# Minibinder mutations against spore cortex-lytic protein

The target was the spore cortex-lytic protein from Bacillota.

Target sequence: MGAMKPEHLWWALLALILIQTVAGGGDGQARGPGLERARPTAPVHATAADRHLLAWLVYWEARGEPFEGQVAVAAVVLNRVRHPDFPDSIRGVVFQPGQFQPLDTHRYSASAQIPPNIYQAVDLALGGSDPSMGALFFYNPRLTRNPSFWAGRPVVRKIGNHVFTR

Starting binder sequence: MAKEILEIFKKAGYDPDKFDSEKFVDELFKKSKDIPLSELAVPVLIALEAMEYILIEEGADDNEEHRKFLENVIRIKRLTYKKVAELLQ

Backbone model:
Amino acid sequence: MGAMKPEHLWWALLALILIQTVAGGGDGQARGPGLERARPTAPVHATAADRHLLAWLVYWEARGEPFEGQVAVAAVVLNRVRHPDFPDSIRGVVFQPGQFQPLDTHRYSASAQIPPNIYQAVDLALGGSDPSMGALFFYNPRLTRNPSFWAGRPVVRKIGNHVFTR
Amino acid sequence: MAKEILEIFKKAGYDPDKFDSEKFVDELFKKSKDIPLSELAVPVLIALEAMEYILIEEGADDNEEHRKFLENVIRIKRLTYKKVAELLQ
């Protein structure tokens, strides 16, 4: 009864369950619609320039947000890249007209210095972490000029000052 | 699938009435100090996010035990992000 520590077994099982269950498309057996929706986000190929651009966007959109919120903003961009209704590149999504306020007030520069913690958040998102749970949009309800538009969208998560929606 | 996940955790000692999410996360990172943070954090967060999605999609709010489990998963995830941010500073 005392040989195995519950917390050690608990996190090992958590990792094994993720690897086997969510990524388990390899067995070819009946994956129901719910299981397919449970799979983690597919990797997005990102060049060093793409990584820098994404980090620049996250810095200006979320530099005052908790770390989880910074990862979530990066993940929304990546969710759009995977979605057929959006451009299929990080650059295309970031520069899509009217989508991100920092492009109205800050010019992107490939030489911009971006804090290391923003890159860490971007790297977690590129690695597959998605605290927005598949969101395609986010907004700050205190700052939005169009609250009725957002009221009709399904809220997925609230993280820091951002509301993430589909 | 949510039922199977919960049963595995219960067999491993999970008790929804006694579970301490803060202690669990602290022990995880303490006992994994020899694993690079990036190699620990990504799979843990992906697992927690997948579990959260499964529990939500399979109607955890229809079952009090599943609802408590979902709440603990969300709390562990939030605490894990917080711990990662602290360790990066």
């Amino acid at each position: 009864m005392g040989a195995m520590k519950p917390e050690h077994l608990w996190w090992a099982l958590l990792a094994l369950i993720l690897i086997q269950t969510v990524a388990g498309g390899g067995d070819g057996q009946a994956r129901g619609p719910g299981l397919e929706r449970a799979r983690p986000t597919a990797p997005v190929h990102a060049t060093a320039a793409d990584r820098h651009l994404l980090a620049w966007l996250v810095y200006w959109e979320a530099r005052g947000e908790p770390f989880e919120g910074q990862v979530a903003v990066a993940a929304v961009v990546l969710n759009r890249v995977r979605h057929p209704d959006f451009p299929d590149s990080i650059r295309g999504v970031v520069f899509q007209p009217g989508q991100f306020q920092p492009l109205d007030t800050h010019r992107y520069s490939a030489s911009a210095q971006i804090p290391p913690n923003i890159y860490q958040a971007v790297d977690l998102a590129l690695g597959g972490s998605d605290p927005s749970m598949g969101a395609l949009f986010f907004y700050n309800p205190r700052l939005t000029r169009n609250p009725s538009f957002w009221a009709g969208r399904p809220v997925v998560r609230k993280i820091g000052n951002h509301v993430f929606t589909r | 699938m949510a039922k199977e996940i919960l049963e595995i955790f219960k067999k491993a000692g999970y008790d929804p009435d006694k579970f301490d999410s803060e202690k669990f996360v602290d022990e995880l990172f303490k006992k994994s100090k020899d694993i690079p943070l990036s190699e620990l954090a990504v799979p843990v967060l992906i697992a927690l996010e997948a579990m959260e999605y499964i529990l939500i999609e399979e109607g955890a709010d229809d079952n009090e035990e599943h609802r408590k489990f979902l709440e603990n998963v969300i709390r562990i995830k939030r605490l894990t992000y917080k711990k990662v941010a602290e360790l990066l500073q």

Every structure and binding effect described here was predicted by computation rather than measured.

## 1. Y81I

Binder Y81, on helix 4, rested against target F67, E68, V71 and P131. Modeling suggested that Y81I loosened binding relative to the parent sequence, which was retained. The variant could not be placed reliably on the target; isoleucine probably failed to cover the surface that the ring had occupied.

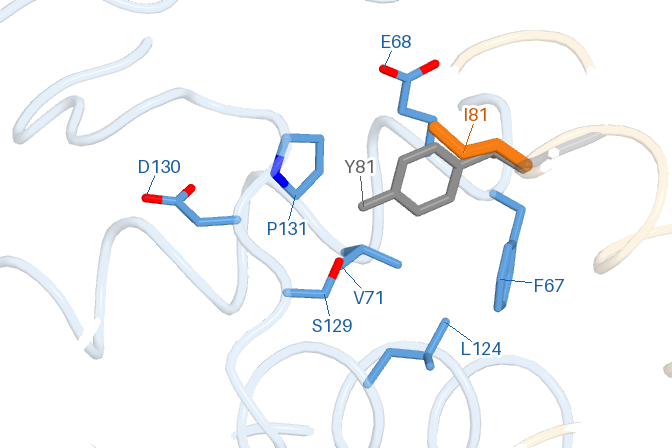
Y81I laid onto the parent's pose near target F67, E68, V71 and P131, with the old side chain gray, the new one orange and target residues blue. The close-ups each come from a single predicted structure, whose polar contacts are dashed; the description keeps to bonds found in a majority of the models.

## 2. E27V

Binder E27, on helix 2, had no stable target contact. Predicted binding by the E27V variant resembled that of the parent sequence, and the mutation was dropped. Valine only grazed target H8, apparently too lightly to matter, while binder Y81 lost contact with target F67.

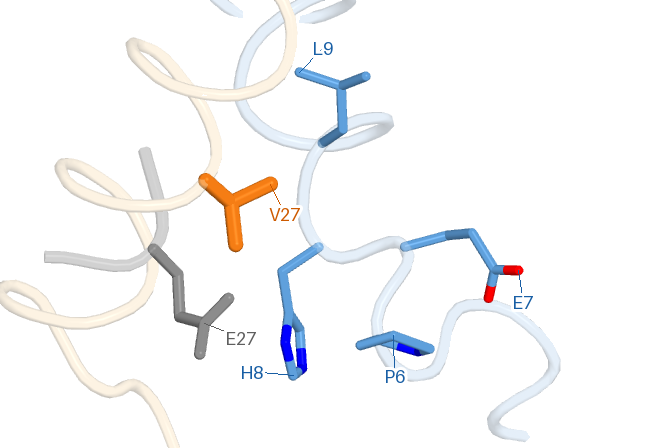
E27V beside target P6, E7, H8 and L9.

## 3. M51D

Binder M51, on helix 3, did not consistently reach the target. The computed verdict on M51D was an equivalent binder, so the parent sequence stayed. In a shifted pose, aspartate brushed target L16 and binder R78 hydrogen-bonded to the backbone of target K158, with no evident net benefit.

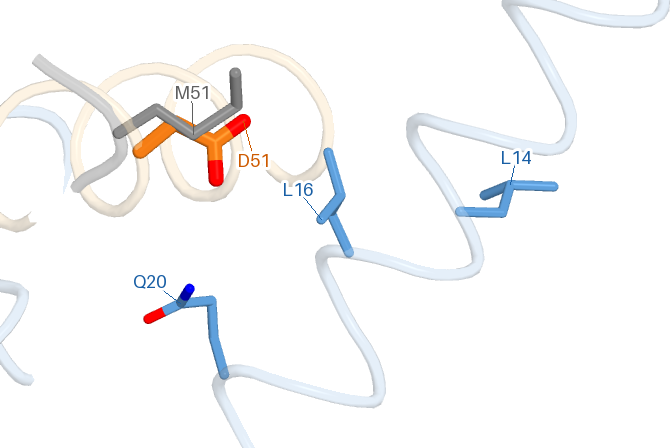
M51D with target L14, L16 and Q20.

## 4. L28I+E52K

Binder L28, on helix 2, lacked a steady target partner, while E52, on helix 3, touched target M133 and formed a salt bridge with target R157. In the L28I+E52K variant, predicted recognition was poorer than in the parent sequence, and both mutations were discarded. No dependable pose emerged. Lysine plausibly turned attraction to R157 into repulsion, although neither mutation was tested alone.

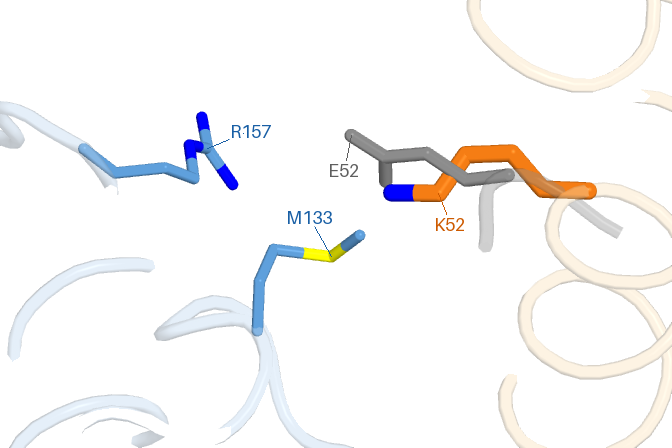
E52K beside target M133 and R157.

## 5. I5W

Binder I5, on helix 1, made no lasting target contact. I5W moved predicted binding in neither direction and was not kept. The pose shifted, but even the bulky tryptophan found no steady partner, which may explain the indifference.

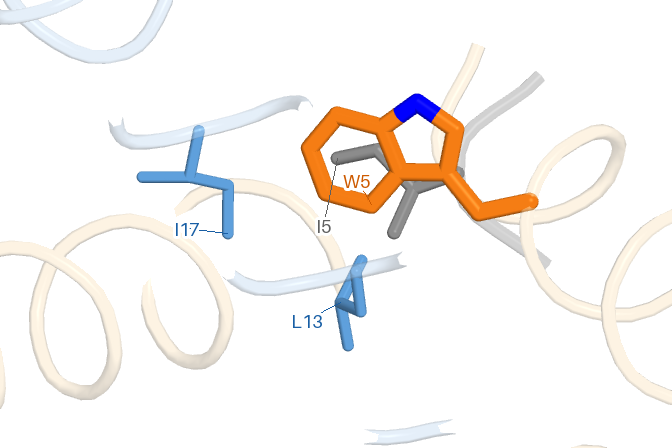
I5W with target L13 and I17.

## 6. K31Q+K77H

Binder K31, on helix 2, formed a salt bridge with target E7, while binder K77, on helix 4, sat near the like charge of target R157. Per the model, K31Q+K77H greatly enhanced recognition, and this variant became the parent sequence.

Glutamine lay against target W10 and hydrogen-bonded to it, and histidine lightly touched target M133 and R157. The pose shifted, bringing binder L28 and M51 onto target L13 and L16, respectively, and taking binder Y81 and V84 off target F67. A mostly neutral histidine may have eased repulsion, although binder R78 now approached R157. The gain could not be assigned to either mutation alone.

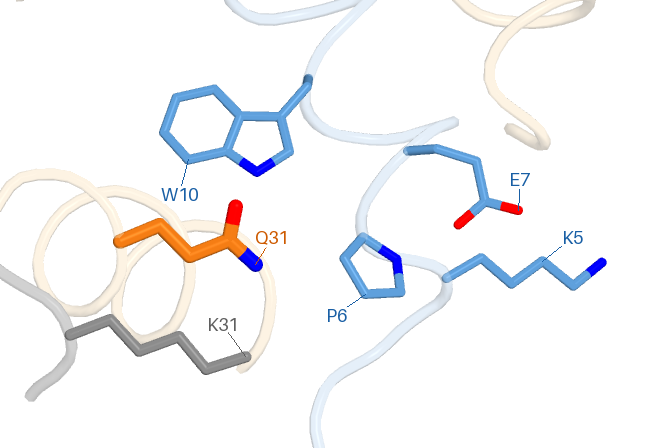
K31Q near target K5, P6, E7 and W10.

## 7. Y81F

Binder Y81 now contacted target E68, V71 and P131. The modeled complex suggested that Y81F tightened binding, and it was carried forward. Phenylalanine kept those partners and regained target F67, as did binder V84, while binder L45 met target S129. Removing the hydroxyl probably let the ring settle better into this largely hydrophobic site.

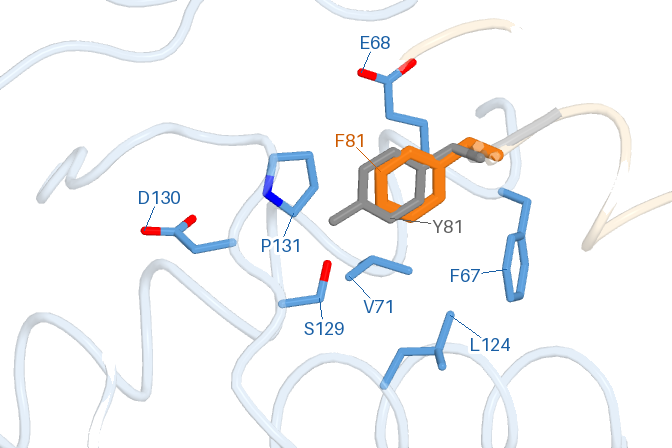
Y81F among target F67, E68, V71 and P131.

## 8. L45F+I46G

On binder helix 3, L45 touched target S129 and I46 touched target G128. Predicted binding by the L45F+I46G variant trailed far behind that of the parent sequence, which stayed in place. Phenylalanine met target L124 instead, glycine scarcely reached target Q20, and binder Y53 lost its hydrogen bonds to the backbone of target M133 and G134. Added bulk at 45 or a helix-weakening glycine at 46 could have been responsible; this round did not separate them.

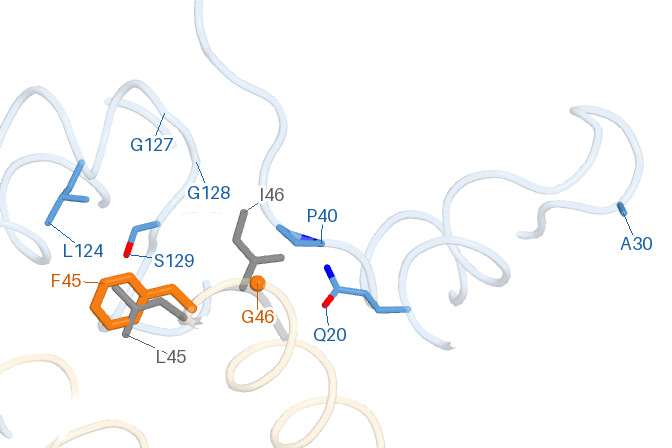
L45F+I46G near target Q20, L124, G128 and S129.

## 9. F81W

Binder F81 sat among target F67, E68, V71 and P131. The predicted verdict on F81W was a severely impaired binder, and it was rejected. Tryptophan added contact with target L124 and a hydrogen bond to target E68, but the pose shifted and binder Y53 again lost its backbone partners. The larger ring probably gained local contacts at the expense of the wider fit.

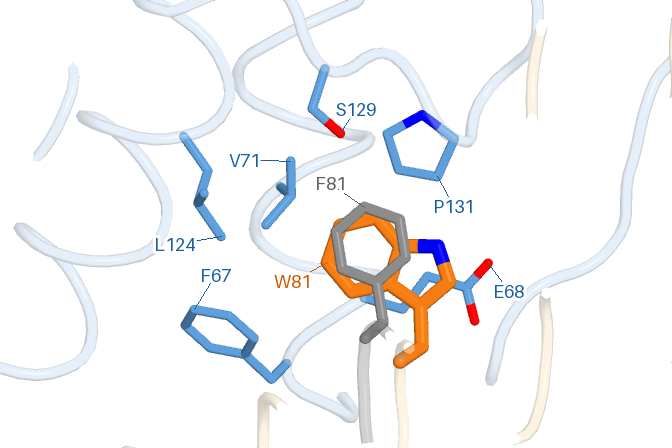
F81W among target F67, E68, V71, L124 and P131.

## 10. E57D+F81A

Binder E57, on helix 3, had no stable target contact, while F81 occupied the site around target F67 and V71. In the E57D+F81A variant, modeled recognition was far poorer than in the parent sequence, and neither mutation was kept. The complex had no reliable arrangement. Losing the ring was the likelier cause, consistent with Y81I, though E57D may have contributed.

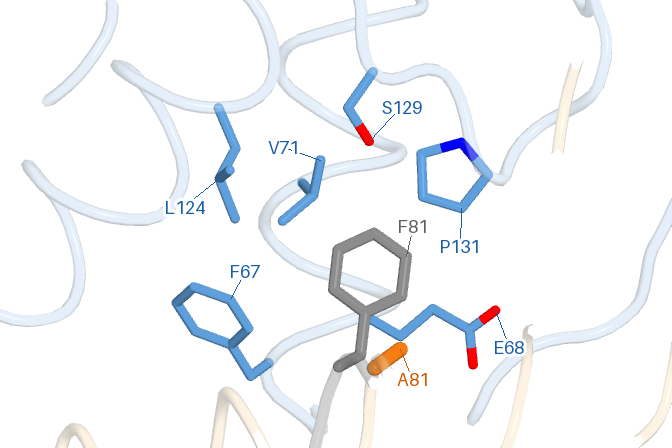
F81A with target F67, E68, V71 and P131.

## 11. I46Q

Binder I46 lay against G128 in a target loop. I46Q moved predicted binding upward and joined the parent sequence. Glutamine contacted target P40 and G128 and hydrogen-bonded to the backbone of target T41 and G128. Elsewhere, binder A50 gained contact with target A38. The amide likely suited these loops because it could satisfy exposed backbone groups, which isoleucine could not.

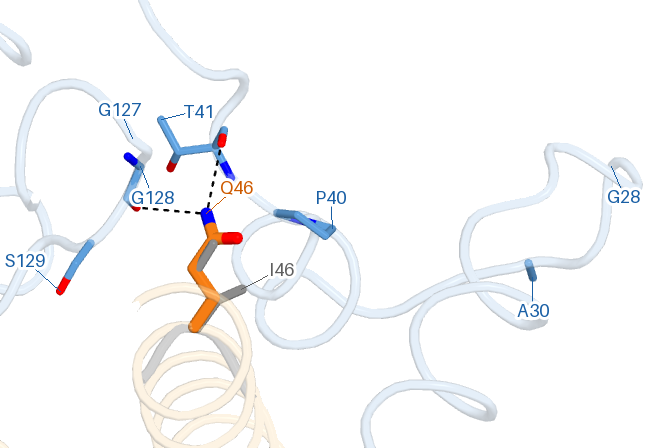
I46Q near target P40, T41 and G128.

## 12. N72Q

Binder N72, on helix 4, had no regular target partner. Per the model, N72Q probably left recognition intact, and it was not adopted. Glutamine also stayed clear of the target. Some contacts disappeared elsewhere, including the hydrogen bond from binder Q31 to target W10, apparently at little cost.

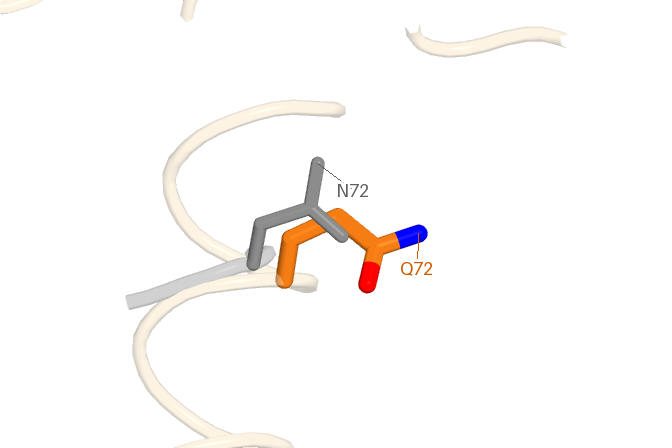
N72Q, with no target residue close enough to be drawn.

## 13. L45F

Binder L45 rested on target S129. The modeled complex suggested that L45F alone greatly loosened binding, so leucine stayed. Phenylalanine kept S129 and added target L124, but binder F9 and H77 lost contact with target L16 and P131, respectively. The ring probably disturbed the seating of the helices, and it may have been enough to explain round 8.

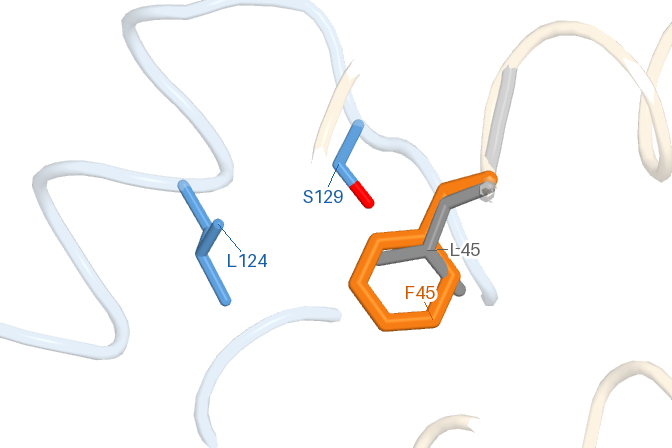
L45F beside target L124 and S129.

## 14. T80S

Binder T80, next to F81 on helix 4, made no steady target contact. Predicted binding by the T80S variant fell far short of the parent sequence's, and it was discarded. Serine likewise had no stable partner, yet the pose shifted, separating binder I5 and F9 from target L16 and binder L45 from target S129. Direct contacts did not explain this; threonine's methyl group may have supported the binder's own packing.

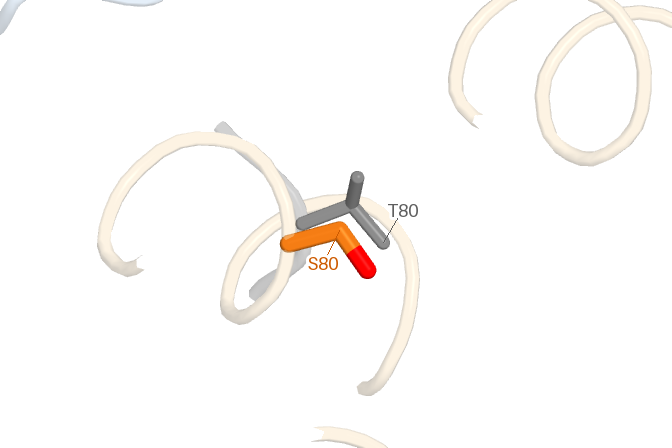
T80S, with no target residue near enough to show.

## 15. E57F

In the current parent sequence, binder E57 lay against target P33 and G34. The computed verdict on E57F was an impaired binder, and glutamate was retained. Phenylalanine touched only G34, while binder F9 lost target L16 and binder E49 lost target M133. A rigid ring may have fitted this spot less well than a flexible, polar side chain.

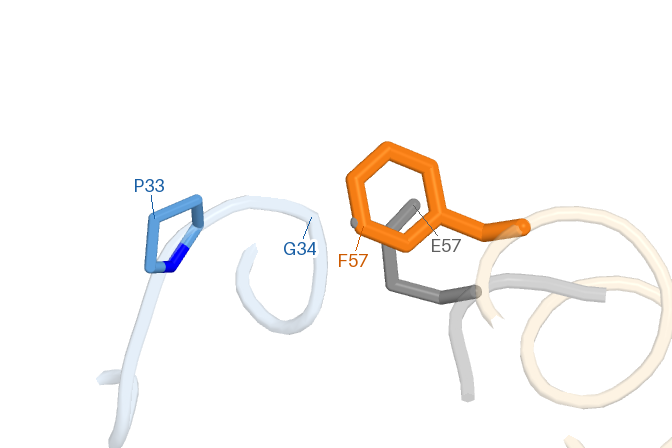
E57F beside target P33 and G34.

## 16. R78A

Binder R78, on helix 4, formed a salt bridge with target E68 and a hydrogen bond to the backbone of target K158, while lying near the positive charge of target R157. In the R78A variant, predicted recognition was far poorer than in the parent sequence, so arginine stayed. Alanine kept only a glancing contact with E68. Arginine's polar interactions apparently outweighed any repulsion from R157.

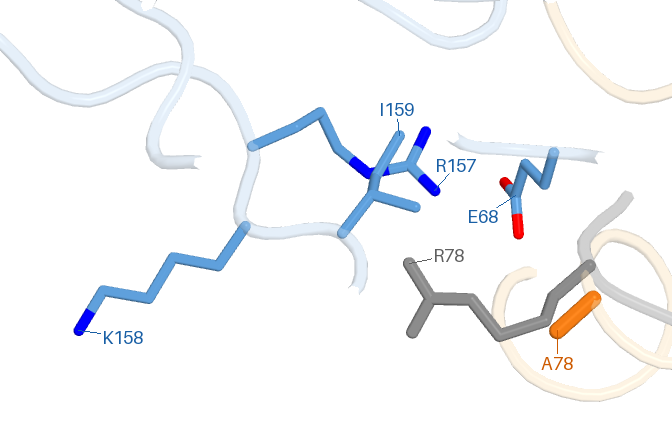
R78A near target E68, R157, K158 and I159.

## Final design

The best design carried K31Q+I46Q+K77H+Y81F. It was predicted to bind far better than the starting design, with a confidently modeled interface.

Final binder sequence: MAKEILEIFKKAGYDPDKFDSEKFVDELFKQSKDIPLSELAVPVLQALEAMEYILIEEGADDNEEHRKFLENVIRIHRLTFKKVAELLQ

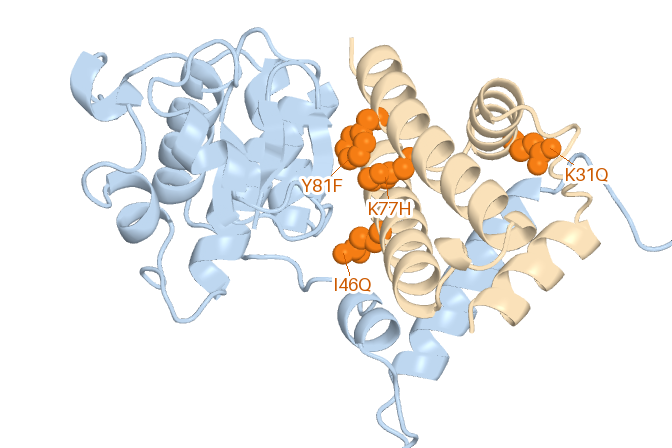
The whole final complex, with the target pale blue, the binder pale orange and the mutated side chains as orange spheres.

## What the predictions favored

At binder position 81, the predictions favored phenylalanine against target F67, E68, V71 and P131. Tyrosine served less well, while isoleucine and the larger tryptophan were both penalized. Position 46 favored glutamine, which reached the backbone of target T41 and G128, and position 78 favored arginine paired with target E68. Binder Q31 and H77 were favored as a pair, and the acidic E52 appeared worth keeping opposite target R157.

Around these positions, binder I5, F9, L48 and M51 offered a hydrophobic face to the target helix bearing L13 and L16, while binder E49 and Y53 hydrogen-bonded to the target loop from S129 to G134. Most of these were never mutated, so their roles rested on modeled contacts.

The predictions disfavored phenylalanine at binder positions 45 and 57, trimming R78 to alanine, and replacing T80 with serine, even though T80 had no steady contact with the target.